# Mutating a minibinder against an actinomycete ribonuclease H

This site on ribonuclease H from Actinomycetes posed a mixed chemical problem. A binder had to cover a patch of tryptophan and tyrosine while also satisfying nearby lysines, an aspartate and an asparagine-rich polar stretch. The starting design, a helical minibinder of 63 residues, met this surface mainly with its second helix. All structures and binding effects described here were computed, and none was measured.

Target sequence: MTNNEIIAATDGSSLANPGPSGWAWYVDENTWDSGGWDIATNNIAELTAVRELLIATRHTDRPILILSDSKYVINSLTKWVYSWKMRKWRKADGKPVLNQEIIQEIDSLMENRNIRMSWVNAHTGHPLNEAADSLARQAANNFSTRSAHIPGPGWTERSAK

Starting binder: SLSPPELKKIFEELIAELEAKYGITLDEDEYDYLELFFFNAKSLAEAKREVREEFAEIAAKKQ

Backbone model:
Amino acid sequence: MTNNEIIAATDGSSLANPGPSGWAWYVDENTWDSGGWDIATNNIAELTAVRELLIATRHTDRPILILSDSKYVINSLTKWVYSWKMRKWRKADGKPVLNQEIIQEIDSLMENRNIRMSWVNAHTGHPLNEAADSLARQAANNFSTRSAHIPGPGWTERSAK
Amino acid sequence: SLSPPELKKIFEELIAELEAKYGITLDEDEYDYLELFFFNAKSLAEAKREVREEFAEIAAKKQ
């Protein structure tokens, strides 16, 4: 068993739902990113954080553990996606699955990769979750006030180590 | 086994019960979220239990 697993937290934040929203993923002080919108939903923000993390880490085959406080994200990507594929992305009432497009993107990004997801309780003070939450909220606030948003370093030369 | 329309009616009645119990009204994202738990559960009993638990969490955040 190797200890080269990347452990990352993802989080989304919305000031109103829908409304000004932010997303973030966080690994450590040198390895994180965030962004946002004037208008999005909290669930879109949560999913976007995962998508951006998977994009940023696409260059490596290291295992990734994604920590999320969103049962929606965890269940969508680890359980419900299999049922949706079988049902051609239709809900029981015949309507399309909400957020289908981004969920499909994330599923494709996870293909042939060692990705695990684990739920964390937002109120337990987990340091990575707190960091991602703070960054997502700051991004949402920046878009709400139309302030300049400065992205994080992403995955850099310091992160590869 | 119950048809999807029959299950949908049970879900709608459960949501109405819970909205009345907690004195709140769900927005579209909250409704969709609870519907996903209901229709992806392994049994009707589990579906109802999960929706009640998740609704209580939503209600607590609104108060």

Each variant was built on, and compared with, the best design up to that point, called the parent sequence.

## Tyr33Trp and Leu36Tyr

Tyr33Trp with Leu36Tyr loosened the binder's predicted hold. In the parent's second helix, Tyr33 lay against target Tyr72, and Leu36 against target Tyr72, Trp80 and Trp84. The variant could not be placed reliably. The larger rings may have crowded the aromatic patch, but neither could be blamed individually.

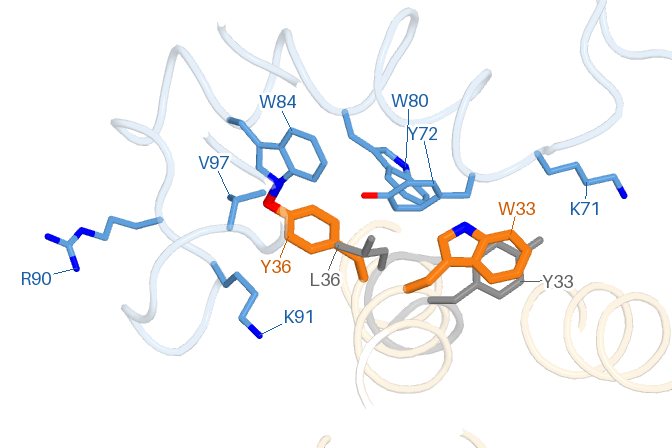
Tyr33Trp and Leu36Tyr near target Tyr72, Trp80 and Trp84, with old side chains gray, new ones orange and target residues blue. In every panel, a dashed line is a polar contact in that particular model; a bond that most other predictions lack is treated as absent in the text.

## Glu35Gln

For Glu35Gln, binding was expected to be weaker than the parent's. Glu35, on helix 2, had formed a salt bridge with target Lys91 while sitting near the like charge of target Asp93. With the neutral amide, no dependable binding mode emerged, suggesting that the attraction had outweighed the repulsion.

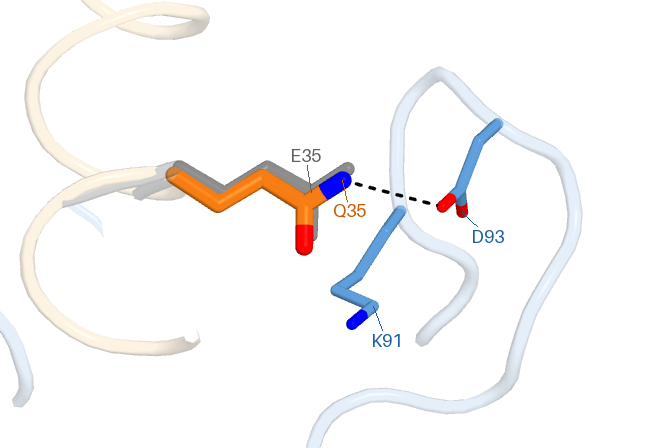
Glu35Gln beside target Lys91 and Asp93.

## Asn40Tyr

Under Asn40Tyr, modelled binding was essentially unaffected, and the parent sequence stayed. The tyrosine kept this helix 2 position against target Trp80 and added a hydrogen bond to target Trp84. Other shifts may have offset that gain, including loss of the salt bridge from binder Glu57 to target Lys71.

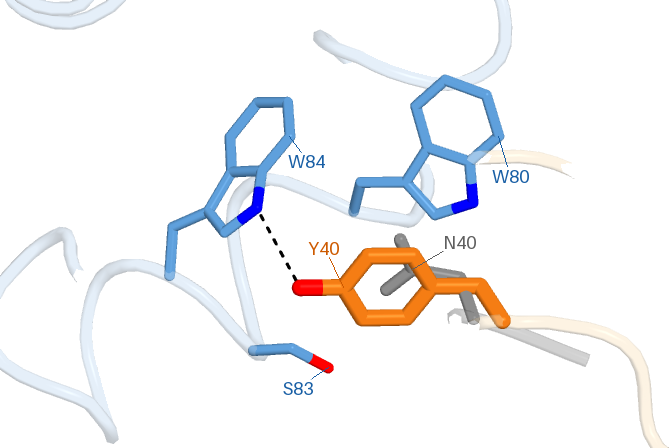
Asn40Tyr with target Trp80, Ser83 and Trp84.

## Asp32Ile and Phe37Gln

Asp32Ile with Phe37Gln gave a looser computed grip. Asp32 had paired with target Lys91 and touched target Leu98, while Phe37 had rested on target Trp80. Helix 2 thus lost a charge and a hydrophobic ring together. Either could have mattered, and the variant's placement was too uncertain to say more.

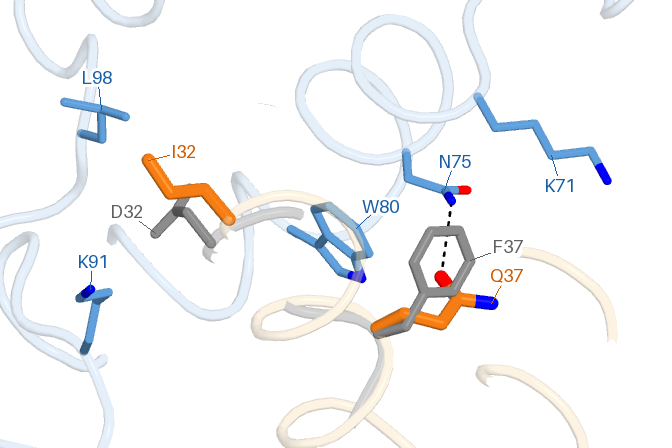
Asp32Ile and Phe37Gln among target Trp80, Lys91 and Leu98.

## Asp32Glu and Glu54Phe

The Asp32Glu, Glu54Phe variant was expected to bind more weakly than the parent. The first mutation lengthened the acid facing target Lys91, and the second removed a helix 3 carboxylate that had paired with target Lys71. Disturbed charge pairing was a plausible cause, although there was no trustworthy complex to inspect.

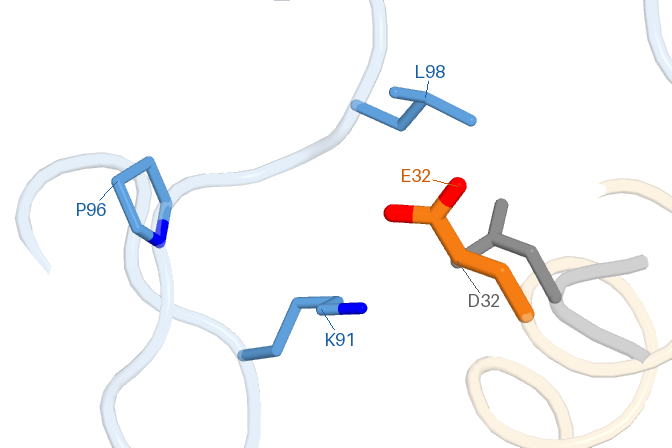
Asp32Glu laid onto the parent's pose, near target Lys91, Pro96 and Leu98.

## Phe37Val and Asn40His

Under Phe37Val and Asn40His, predicted binding was far better, and this became the parent sequence. Both positions still touched target Trp80, and His40 also reached target Trp84. Binder Tyr33 gained contact with Trp80, and binder Asp29 made new hydrogen bonds to the target backbone at Asn42 and Asn43. A smaller residue at 37 and a ring at 40 may have let the helix seat more closely, though their contributions were not separated.

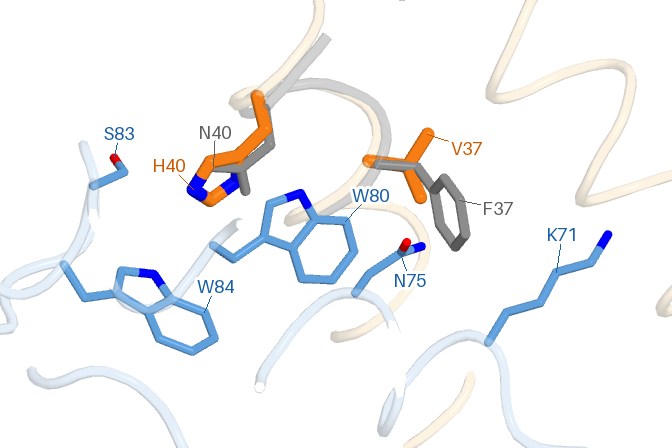
Phe37Val and Asn40His around target Trp80 and Trp84.

## Asp29Asn

Asp29Asn made the modelled hold far looser. Near the start of helix 2, Asp29 had hydrogen-bonded to target Asn17 and Asn43 and to the backbone of target Asn42 and Asn43. Asparagine is nearly the same size, yet the variant found no convincing position. I inferred that this polar stretch preferred a charged carboxylate, whose oxygens both accept hydrogen bonds.

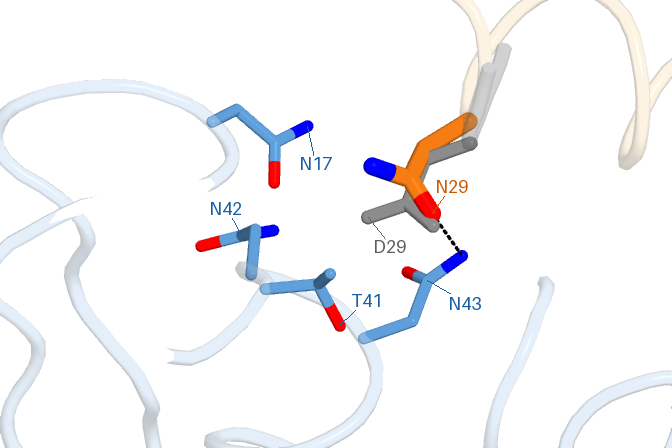
Asp29Asn beside target Asn17, Thr41, Asn42 and Asn43.

## Asp29Glu and Tyr33Phe

For Asp29Glu with Tyr33Phe, expected binding was stronger than the parent's, and both mutations were carried forward. Glu29 kept the bonds to target Asn17 and the target backbone, and its longer chain also touched and hydrogen-bonded to target Thr41. Phe33 lay against target Lys71, Tyr72 and Trp80 just as tyrosine had, so the hydroxyl seemed dispensable. The gain could have come from either change.

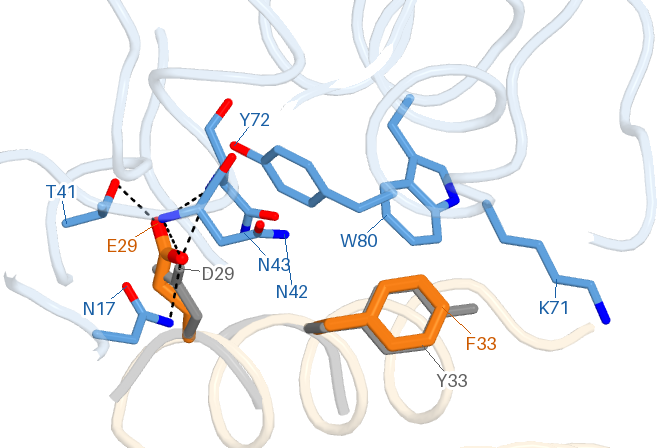
Asp29Glu and Tyr33Phe with target Asn17, Thr41, Asn43, Tyr72 and Trp80.

## Phe39Trp and His40Val

With Phe39Trp and His40Val, computed binding was far worse. These helix 2 neighbours had contacted target Ala92 and Trp80, respectively. The binder now adopted a different pose, in which neither new residue engaged the target consistently. Added bulk at 39 or the missing ring at 40 might have displaced it.

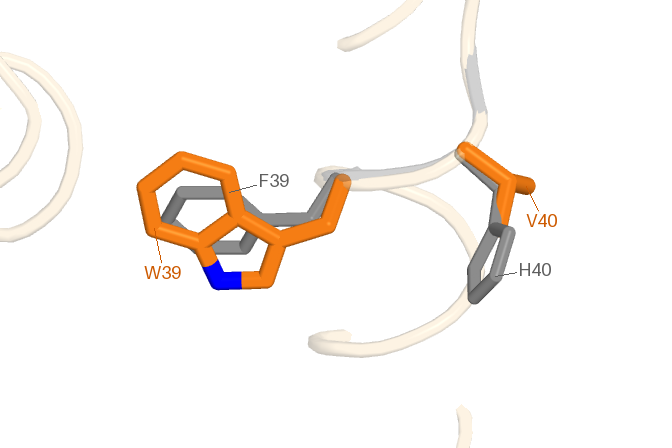
Phe39Trp and His40Val, with the old binder laid onto the new pose and no target residue within drawing range.

## Glu35Trp

Glu35Trp greatly loosened the predicted hold. The salt bridge to target Lys91 disappeared, and the indole only grazed that lysine and target Asp93. A new contact between binder Pro4 and target Ala92 evidently did not compensate. As with glutamine, removing the charge seemed to be the costly step.

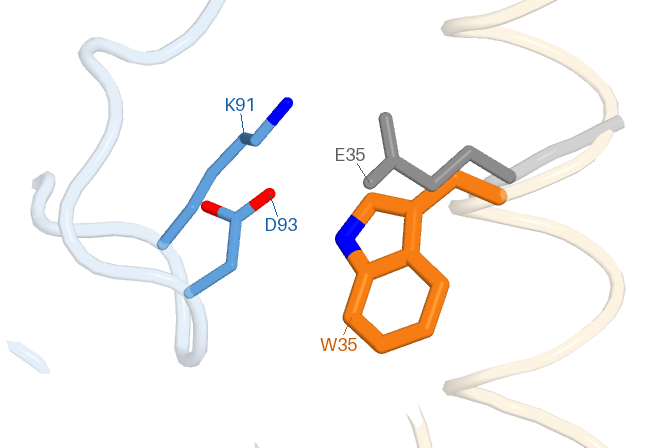
Glu35Trp next to target Lys91 and Asp93.

## Phe33Asn and His40Met

For Phe33Asn with His40Met, the expectation was much weaker binding than the parent's. Asn33 hydrogen-bonded to target Asn43 and still touched target Tyr72, but no longer reached target Lys71 or Trp80. The salt bridge from binder Lys8 to target Asp93 also went. Since Met40 contacted target Trp80 and Trp84, I suspected the lost phenyl ring, although the pair could not establish that.

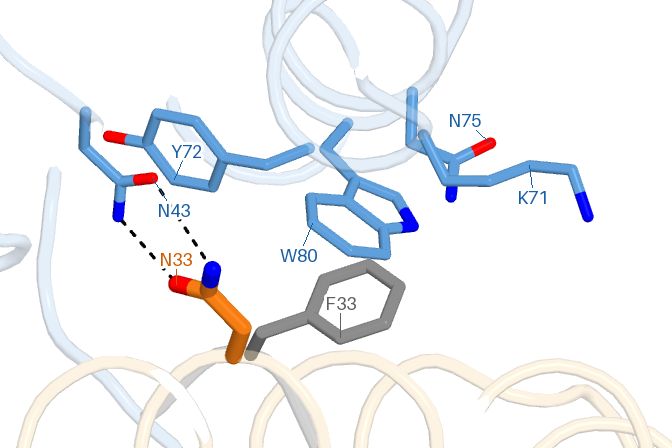
Phe33Asn among target Asn43, Lys71, Tyr72 and Trp80.

## Glu29Asn and His40Thr

Under Glu29Asn and His40Thr, modelled binding was far worse. The mutations removed the carboxylate facing the target's polar stretch and the ring resting on target Trp80, and the binder's orientation became uncertain. This agreed with the earlier result for asparagine at 29, though threonine may have contributed.

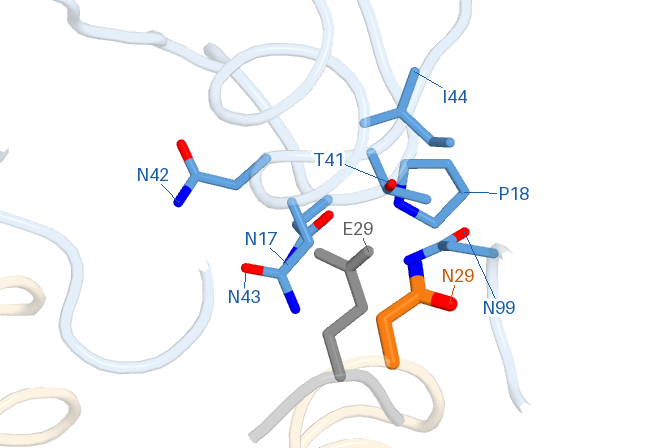
Glu29Asn near target Asn17, Thr41, Asn42 and Asn43.

## Leu36Asn

Leu36Asn tightened the predicted hold and entered the parent sequence. Leucine had offered only nonpolar contact to target Trp80 and Trp84. Asparagine stayed against Trp80 and hydrogen-bonded to Trp84, while binder His40 gained a hydrogen bond to target Ser83. Tryptophan carries a ring NH, and a small amide probably suited this spot by meeting that polar edge.

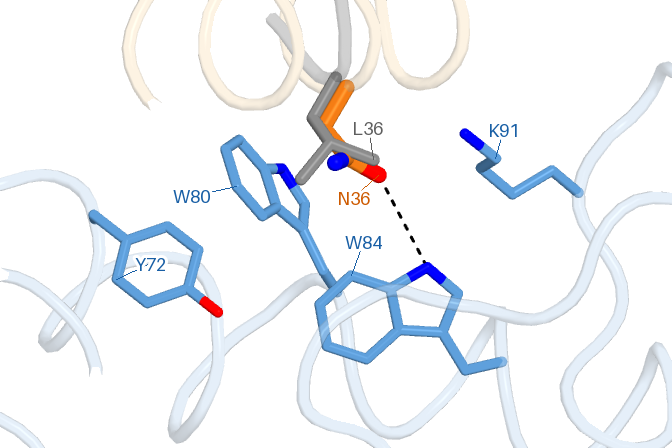
Leu36Asn with target Tyr72, Trp80, Trp84 and Lys91.

## Lys8Tyr and Asn36Tyr

The Lys8Tyr, Asn36Tyr variant was expected to bind less strongly than the parent. On helix 1, position 8 traded its salt bridge with target Asp93 for packing against target Ala92 and Asp93. Tyr36 spread across target Trp80, Trp84, Lys91 and Val97 and bonded to the backbone of target Leu98, but lost the hydrogen bond to Trp84. Broader contact apparently failed to replace those specific polar pairings.

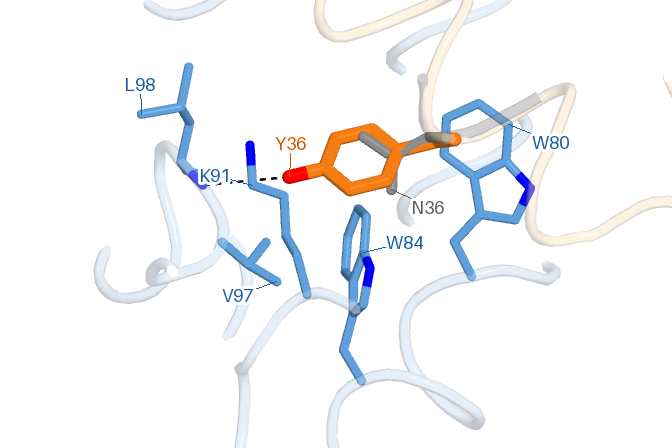
Asn36Tyr among target Trp80, Trp84, Lys91, Val97 and Leu98.

## Asp27Tyr and Asn36Val

With Asp27Tyr and Asn36Val, computed binding was worse. In the loop before helix 2, Tyr27 leaned on target Asn17, to which aspartate had hydrogen-bonded. Val36 touched target Trp80 and Trp84 but could not bond to the indole. Each mutation exchanged a hydrogen bond for simple packing, and either might explain the decline.

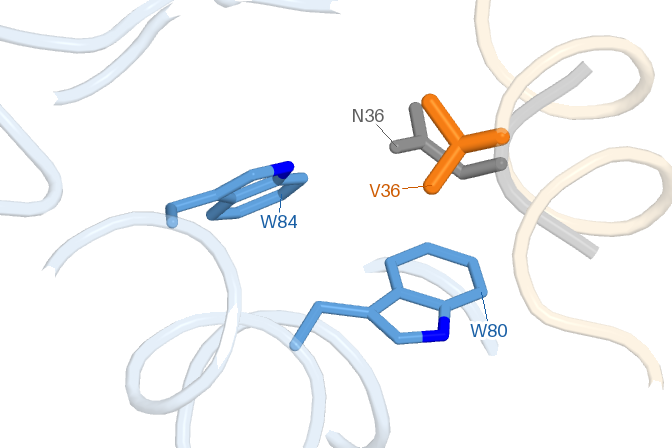
Asn36Val beside target Trp80 and Trp84.

## Glu29His and Asn36His

Glu29His with Asn36His left the modelled grip far looser. His29 merely rested on target Thr41, without glutamate's hydrogen-bond network. His36 contacted target Trp80, Trp84 and Lys91 but gave up the hydrogen bond to Trp84. The large drop fitted a need for an acid at 29, although both changes may have mattered.

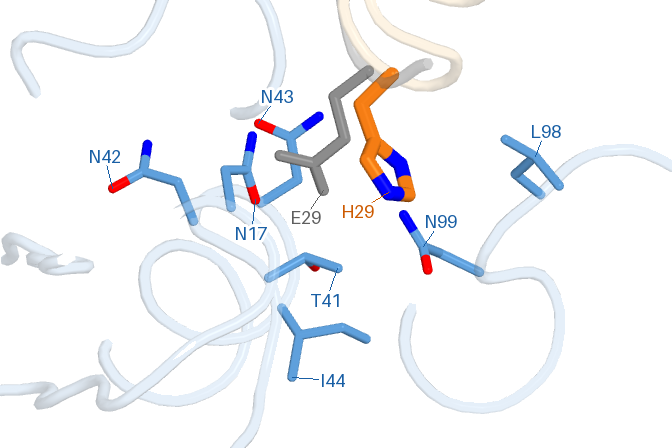
Glu29His with target Asn17, Thr41, Asn42 and Asn43.

## Glu29Asp and Val37Ile

For Glu29Asp with Val37Ile, expected binding was on par with that of the parent sequence, which was retained. Asp29 no longer reached target Thr41 or Asn42, but still bonded to target Asn17 and the backbone of target Asn43. Ile37 met target Trp80 as valine had. Both conservative changes appeared tolerable, unless opposing effects had cancelled.

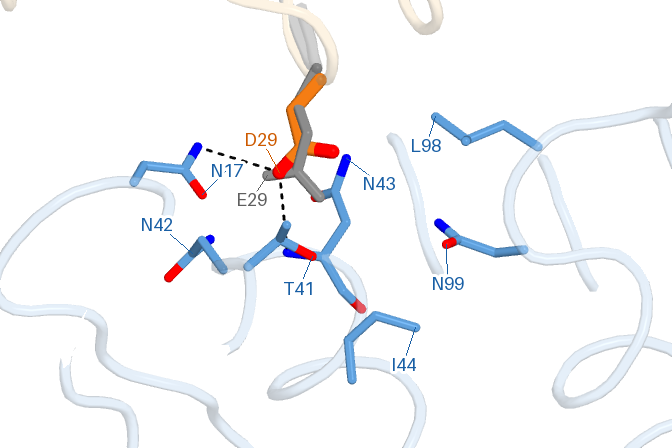
Glu29Asp near target Asn17, Thr41, Asn42 and Asn43.

## Phe33Val and Glu54Asp

Under Phe33Val and Glu54Asp, predicted binding was far worse. Val33 kept contact with target Tyr72 but lost target Lys71 and Trp80, and Asp54 did not maintain the salt bridge to Lys71. Binder Glu29 also lost its bond to the backbone of target Asn42. Both replacements were probably too short to reach their former partners.

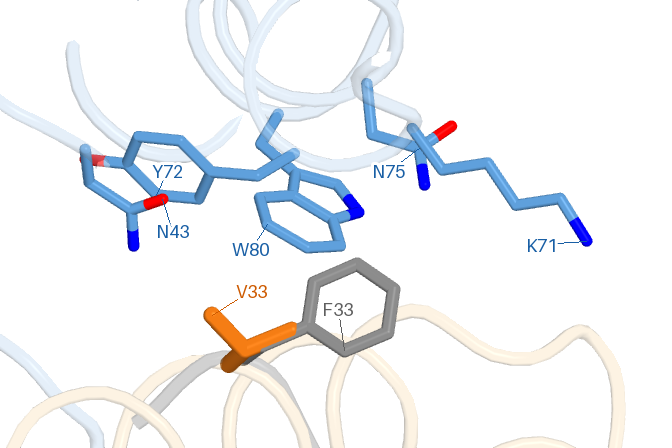
Phe33Val among target Lys71, Tyr72 and Trp80.

## The resulting design and the target's preferences

The best design was the Leu36Asn variant, which also carried Asp29Glu, Tyr33Phe, Phe37Val and Asn40His. Its predicted binding was far better than the starting design's, and its interface was modelled with confidence.

Final binder: SLSPPELKKIFEELIAELEAKYGITLDEEEYDFLENVFFHAKSLAEAKREVREEFAEIAAKKQ

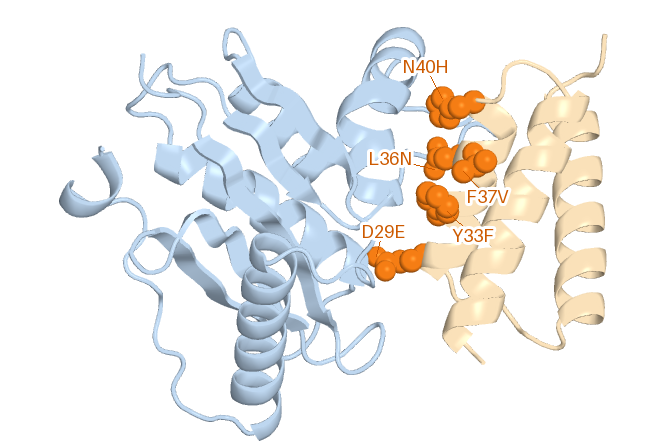
The whole final complex, with the target pale blue, the binder pale orange and side chains that differ from the start as orange spheres.

The predictions favored an interface carried by helix 2, with acids flanking its contacts to the aromatic patch. Single mutations supported a carboxylate at binder position 29, facing target Asn17 and Thr41 to Asn43, and another at 35, facing target Lys91. Either aspartate or glutamate served at 29. The best design also kept salt bridges from binder Glu54 and Glu57 to target Lys71 and from binder Lys8 to target Asp93, though none of these was tested alone.

Against target Tyr72, Trp80 and Trp84, the favored binder had a phenyl ring at 33, asparagine at 36, a small branched hydrophobe at 37 and histidine at 40, with its Phe39 on nearby target Ala92. Of these preferences, only the asparagine was isolated by a single mutation. The predictions argued against neutralizing position 29 or 35 and, more tentatively, against shrinking 33 or 54 or putting a ring at 36. They tended to favor a well-placed hydrogen bond or charge over added bulk.